Mutating a nanobody against a Pseudomonadota toxin

The target is a toxin from Pseudomonadota, or possibly one domain of it: MLELLVRPRARRDLKEIWRYTVQQWGAAQADQYLYDLDREIQELLKFPELGTPYEHVRAGYRRLHVKRHLVFYRRDGQRLEIVRVLHDAMDVKSHL

The starting nanobody, numbered sequentially rather than by an antibody scheme: EVQLVESGGGLVQAGGSLRLSCVASGIDFKNINSAWYRQPPGNERDWVATIGPYFVGYADSVKGRFTVSRDNAKNTLYLQMNSLEPEDTATYYCWDQQHKIWGQGTLVTVSS

Predicted structure:
Amino acid sequence: MLELLVRPRARRDLKEIWRYTVQQWGAAQADQYLYDLDREIQELLKFPELGTPYEHVRAGYRRLHVKRHLVFYRRDGQRLEIVRVLHDAMDVKSHL
Amino acid sequence: EVQLVESGGGLVQAGGSLRLSCVASGIDFKNINSAWYRQPPGNERDWVATIGPYFVGYADSVKGRFTVSRDNAKNTLYLQMNSLEPEDTATYYCWDQQHKIWGQGTLVTVSS
């Protein structure tokens, strides 16, 4: 149905989250955290409206809050694009 | 019902190579992080490598020598180990994050 596209920058965001978590709490905790993030990302293929609109910063963007991170995404036809995955304390405007 | 079976361990001389396999039944590797751990004799299990849907990561001690991969059609996780050192001697385990289970392990012995 919807095709998932994880943009290169979002893929890098996910790797950096995993790497940081490995450093702080070890590989097992990091793998669990990424599993939880990915599970929520996969839910967007079924329910693309699950996140809240983020139109005032970027037209067509939505964001989904998962644990300590915000998943920014948009729908482009039959493709759901993960644009960025940023820490929830980060200044989002400067990183989009 | 969920089962992981490692194979490919054995005795090898320093500088040699081995390829380990982990065949899964009752689970699907392609959408989750899967990992290799190892337990040296008399020590705790140490993380070796993780392969997930978005990235691959390695412990510093094995970077450049080990390569993790998977074959989704065979539902099999691999660890290619090159330039083996005596310090790599351990029982190697695969780990399934979704079901929180270990395989039985496969012993790798690297002789000097």

All structures and outcomes here are computed predictions, and none has been tested by experiment.

1. Does I to L at position 32 make the nanobody bind more tightly or more loosely? Neither; it is predicted to bind about as well. This CDR1 residue only grazes the target's Y35 in either form, so rearranging its branches probably matters little. The starting design remains the parent sequence, the best so far and the basis for the next mutation.

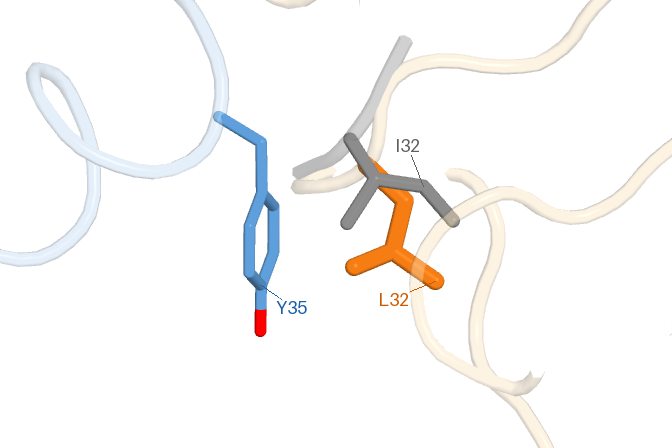
I to L at position 32, with the old side chain in gray, the new one in orange and the target's Y35 in blue. In every panel, a dashed line is a polar contact in that particular model; some don't hold up in repeat predictions, and the text doesn't count them.

2. Does T to L at position 50 weaken binding? Yes, it is predicted to, and threonine stays. In CDR2, T50 rests against the target's D31 and hydrogen bonds to it. Leucine has no hydroxyl to offer that carboxylate, which may explain the loss, though the variant cannot be placed reliably on the target.

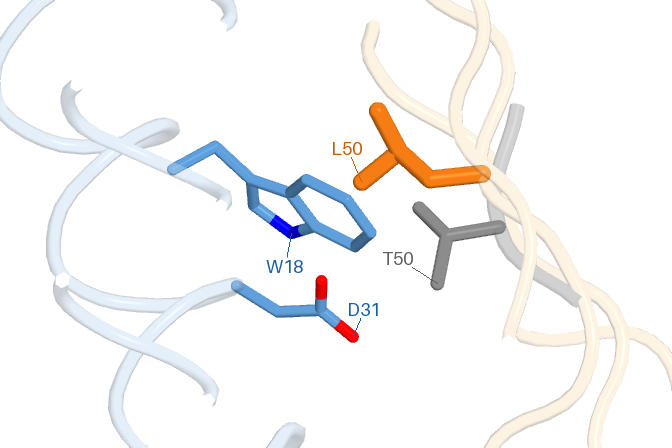
T to L at position 50, beside the target's W18 and D31.

3. If T to I were made at position 50, would binding suffer? Yes, predicted binding would suffer, so the parent sequence stands. Again the modelled complex is uncertain. Isoleucine keeps threonine's branching near the backbone, which suggests that the hydroxyl or the smaller size is what suits the target's D31.

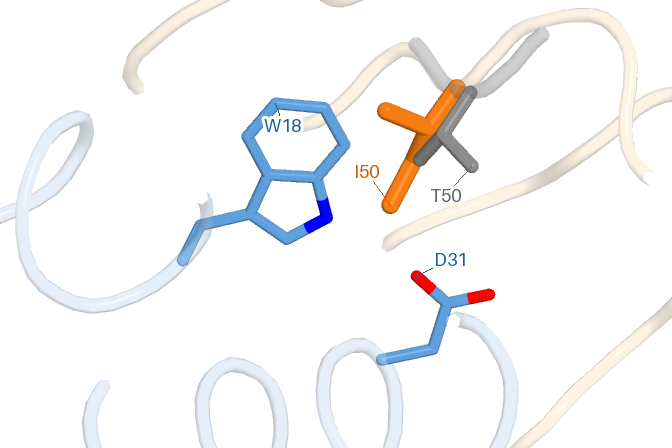
T to I at position 50, beside the target's W18 and D31.

4. Does Q to N at position 97 make a better binder? No, it is predicted to be much the same and is not kept. In CDR3, Q97 lies against the target's D31, Q32 and Y35, hydrogen bonding to Q32. The shorter asparagine retains only the bond and contact with Q32, while the binder's T50 gains contact with the target's W18. Glutamine's extra reach appears dispensable.

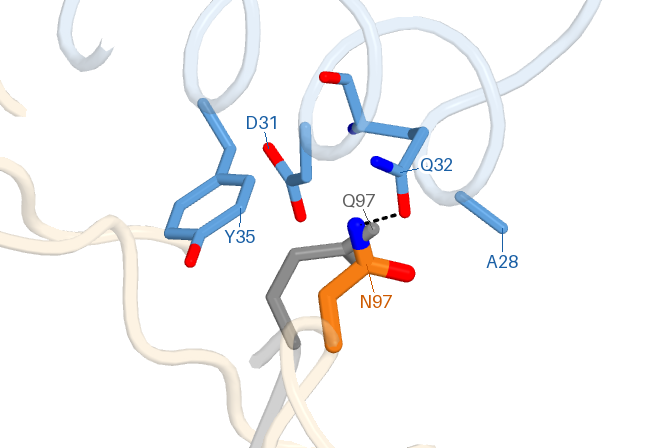
Q to N at position 97, with the target's A28, D31, Q32 and Y35.

5. Does V to A at position 56 help or hurt? It helps predicted binding, and A56 enters the parent sequence. Valine at this CDR2 position has no consistent contact with the target, and alanine merely brushes the target's K15. The neighbouring binder residue, F55, now reaches the target's L14, so the smaller side chain may act indirectly by letting the loop settle.

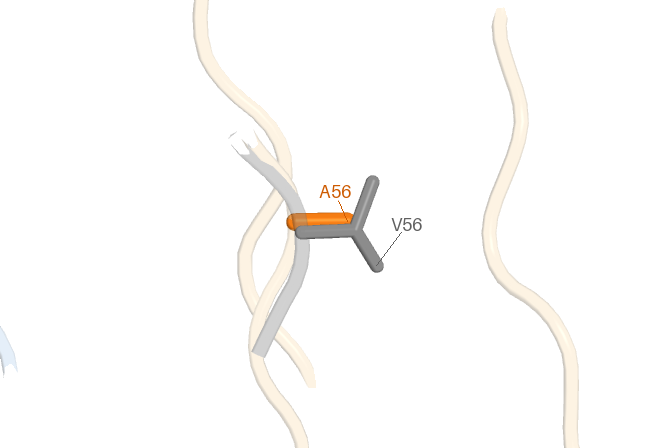
V to A at position 56, with no target residue near enough to draw.

6. With Y to H at position 54, is binding tighter or looser than in the parent sequence? Far looser, by prediction, so tyrosine stays. Y54 in CDR2 lies against the target's V6, L14 and D38, with a hydrogen bond to D38 and a backbone hydrogen bond to R11. No dependable pose emerges with histidine, whose smaller, more polar ring probably covers this partly hydrophobic patch poorly.

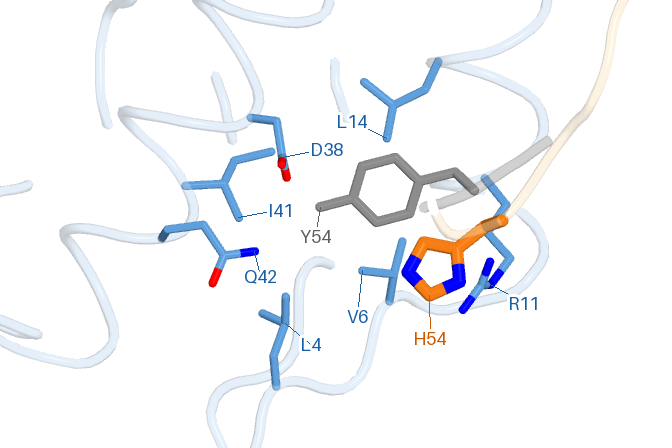
Y to H at position 54, laid onto the earlier design's pose, with target residues including V6, R11, L14 and D38.

7. Does Q to Y at position 97 weaken binding? No, predicted binding looks unaffected, and the parent sequence keeps glutamine. Tyrosine gives up the target's Q32 and Y35, leaning instead on A28 and D31 and hydrogen bonding to D31. The binder's P53 also loses its backbone hydrogen bond to the target's R11. The gains and losses may roughly cancel.

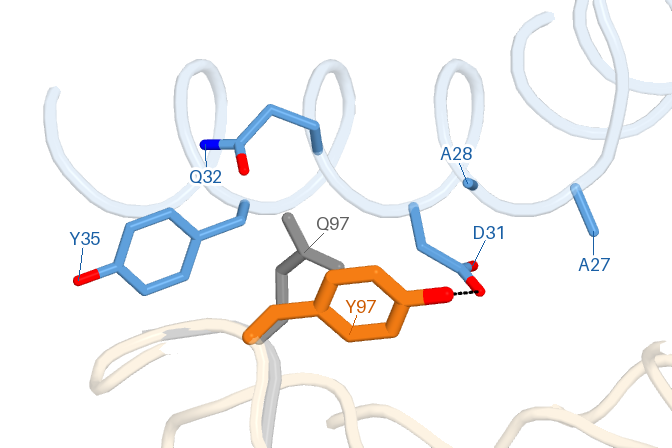
Q to Y at position 97, with the target's A27, A28, D31, Q32 and Y35.

8. If F to I were made at position 55, would binding suffer? Yes, predicted binding would suffer greatly, and the mutation is dropped. F55 in CDR2 nestles among the target's helical residues L14, K15, W18 and L34. The isoleucine variant's placement is uncertain, but a short, branched side chain plausibly cannot fill the space that a flat ring does.

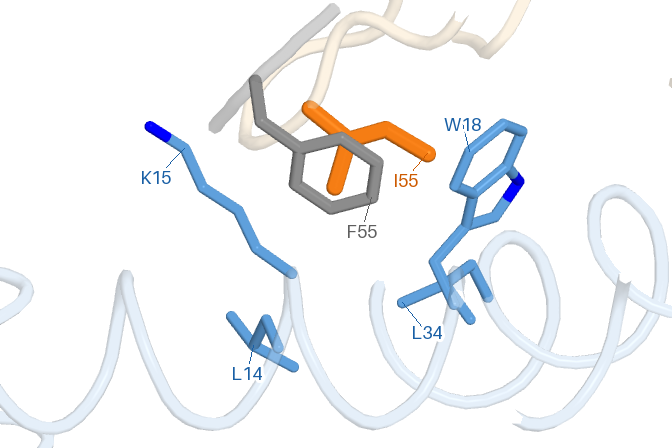
F to I at position 55, among the target's L14, K15, W18 and L34.

9. Does A to G at position 56 make a better binder? No, a worse one in the prediction, so alanine remains. A56 only skims the target's K15, and the variant has no trustworthy pose, so contacts do not explain this step. Glycine may leave the loop too flexible, whereas alanine restrains it without valine's bulk.

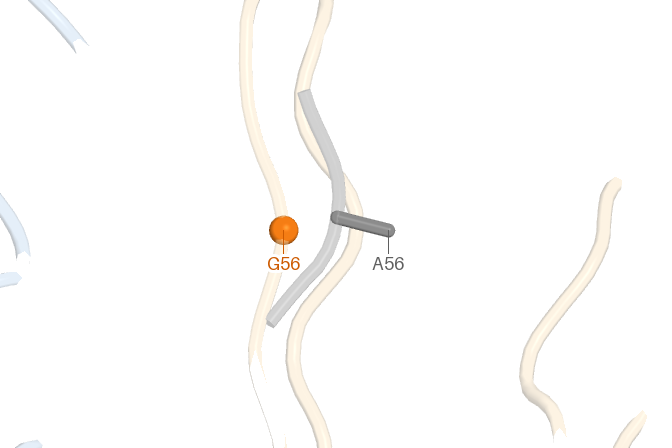
A to G at position 56, with no target residue close enough to show.

10. Does A to S at position 35 help or hurt? Neither, as computed, and it is not carried forward. This CDR1 alanine scarcely meets the target's D31, while serine forms a hydrogen bond to it. The new bond may only repay the cost of stripping water from both polar groups.

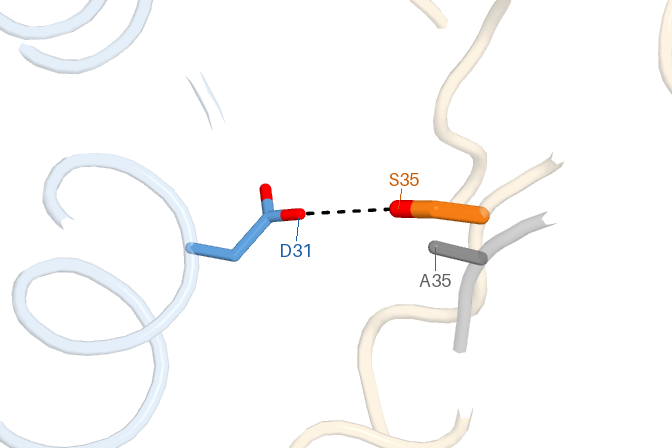
A to S at position 35, next to the target's D31.

11. Does F to M at position 55 tighten or loosen binding? It loosens predicted binding sharply, so phenylalanine stays. The ring's contacts with the target's L14, K15, W18 and L34 give way to an uncertain complex. Flexible methionine, like isoleucine, is hydrophobic, which suggests that this site also needs the breadth and rigidity of a ring.

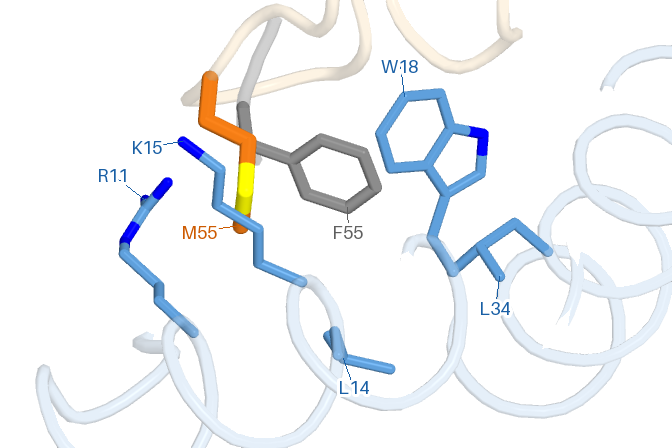
F to M at position 55, laid onto the earlier design's pose, with the target's R11, L14, K15, W18 and L34.

12. Does G to L at position 57 weaken binding? Yes, in the prediction it does, and glycine is retained. G57 in CDR2 lightly touches the target's W18, and the leucine variant cannot be positioned with confidence. There may be too little room for a large side chain, or the loop may need glycine's backbone freedom.

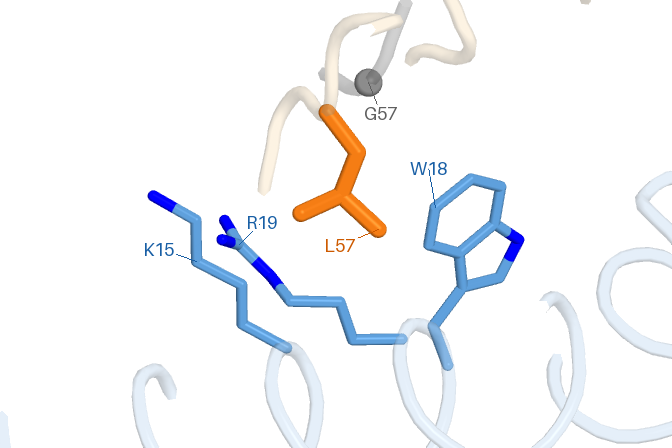
G to L at position 57, near the target's K15, W18 and R19.

13. If A to Q were made at position 35, would binding suffer? Yes, it is expected to, and the parent sequence is unchanged. Glutamine presses against the target's D31 and hydrogen bonds to it, where alanine hardly reaches. Added contacts do not account for a loss, but since serine is tolerated, crowding by the longer side chain is a possible cause.

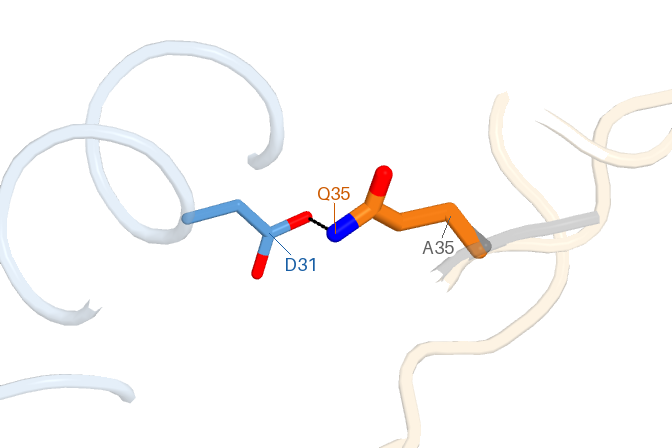
A to Q at position 35, next to the target's D31.

14. Does N to I at position 33 make a better binder? Yes, a far better one by prediction, and I33 joins the parent sequence. Asparagine at this CDR1 position only brushes the target's D31 and L34, whereas isoleucine fits against both and against Y35. Covering this helical surface with a nonpolar side chain probably drives the gain. Elsewhere, the binder's T50 gains contact with the target's W18, while its Y54 loses the backbone hydrogen bond to target R11 and its F55 loses contact with target L14.

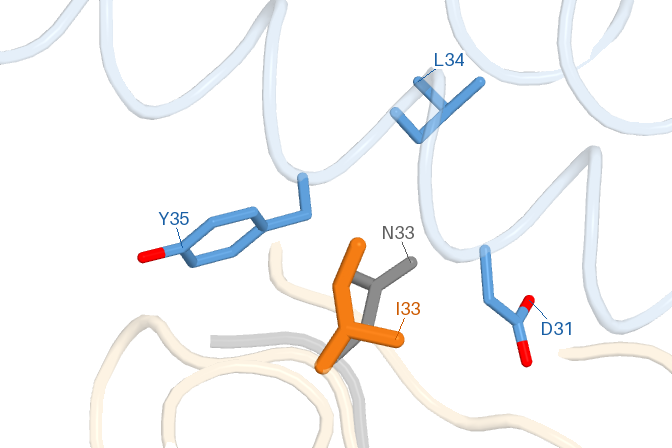
N to I at position 33, with the target's D31, L34 and Y35.

15. Does F to W at position 55 help or hurt? Neither, in the modelled result, so phenylalanine stays. Tryptophan meets the same target residues, K15, W18 and L34, consistent with a preference for aromatic rings. Its bulk may shift the loop: the binder's P53 loses its backbone hydrogen bond to the target's R11, and the binder's Y54 loses both its bond and its packing with the target's D38.

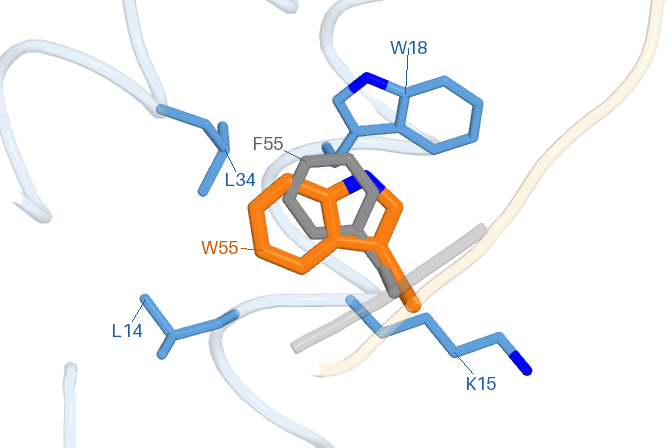
F to W at position 55, among the target's L14, K15, W18 and L34.

16. With Y to N at position 54, does the nanobody hold on more tightly or more loosely? More loosely, as predicted, and tyrosine is kept. Asparagine still contacts the target's R11 and L14 and hydrogen bonds to R11, but no longer reaches V6 or D38. The binder's P53 also loses its backbone bond to R11. Since step 15 sheds that bond and the D38 contacts without evident cost, the missing ring may matter more.

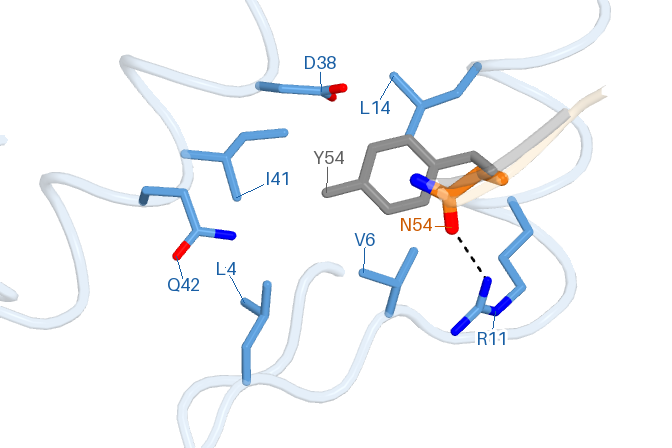
Y to N at position 54, with target residues including V6, R11, L14 and D38.

17. Does G to S at position 52 weaken binding? No, it strengthens predicted binding, and S52 is carried forward. This CDR2 glycine has no stable target contact, and serine just grazes the target's L34. The binder's Y54 regains its backbone hydrogen bond to target R11 and its F55 returns to target L14, while its T50 leaves target W18. Serine may help mainly by steadying the loop that carries both rings.

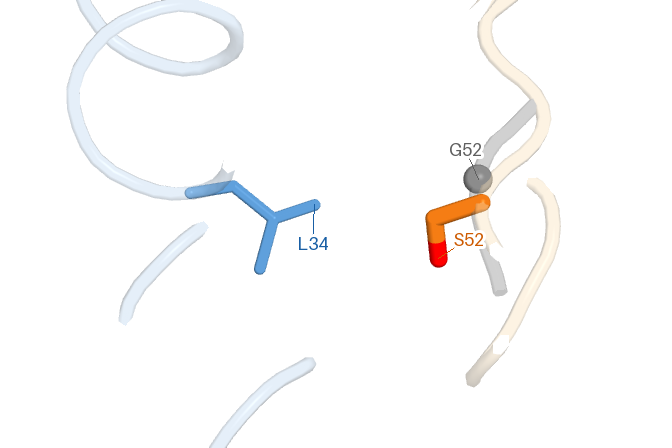
G to S at position 52, near the target's L34.

The best design overall combines N to I at position 33, G to S at position 52 and V to A at position 56. It has a confidently modelled interface and is predicted to bind far better than the starting nanobody.

Its sequence: EVQLVESGGGLVQAGGSLRLSCVASGIDFKNIISAWYRQPPGNERDWVATISPYFAGYADSVKGRFTVSRDNAKNTLYLQMNSLEPEDTATYYCWDQQHKIWGQGTLVTVSS

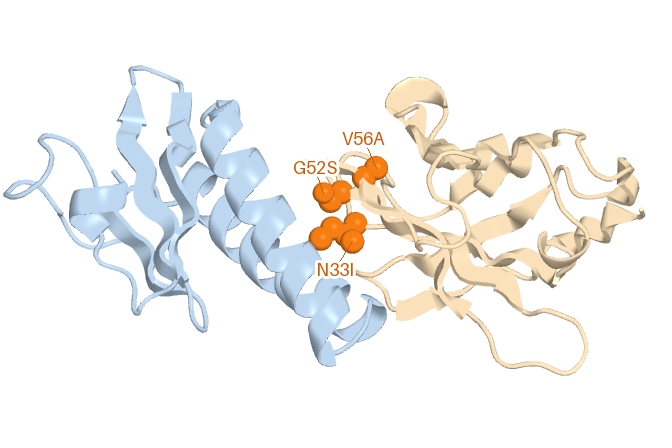
The final complex, with the target in pale blue, the binder in pale orange and the side chains that differ from the start as orange spheres.

What does this target want from a binder? The predictions favor large aromatic side chains in CDR2: tyrosine at 54 against the target's V6, L14, L34 and D38, and phenylalanine or tryptophan at 55 against its K15, W18 and L34. They also favor nonpolar isoleucine at 33, covering the target's D31, L34 and Y35, and threonine at 50, hydrogen bonding to D31. Around the rings they prefer small residues: serine at 52, alanine at 56 and glycine at 57.

The binder's framework W47 rests on the target's W18 and A27, and its P53 makes a backbone hydrogen bond to target R11. In CDR3, Q97 and K100 hydrogen bond to target Q32, and Q98 meets target Y35. Of these supporting positions only 97 is varied, and it tolerates asparagine and tyrosine.

The predictions argue against histidine or asparagine at 54, nonaromatic replacements at 55, leucine or isoleucine at 50, glycine at 56, leucine at 57 and glutamine at 35, where an extra hydrogen bond to the target brings no computed benefit.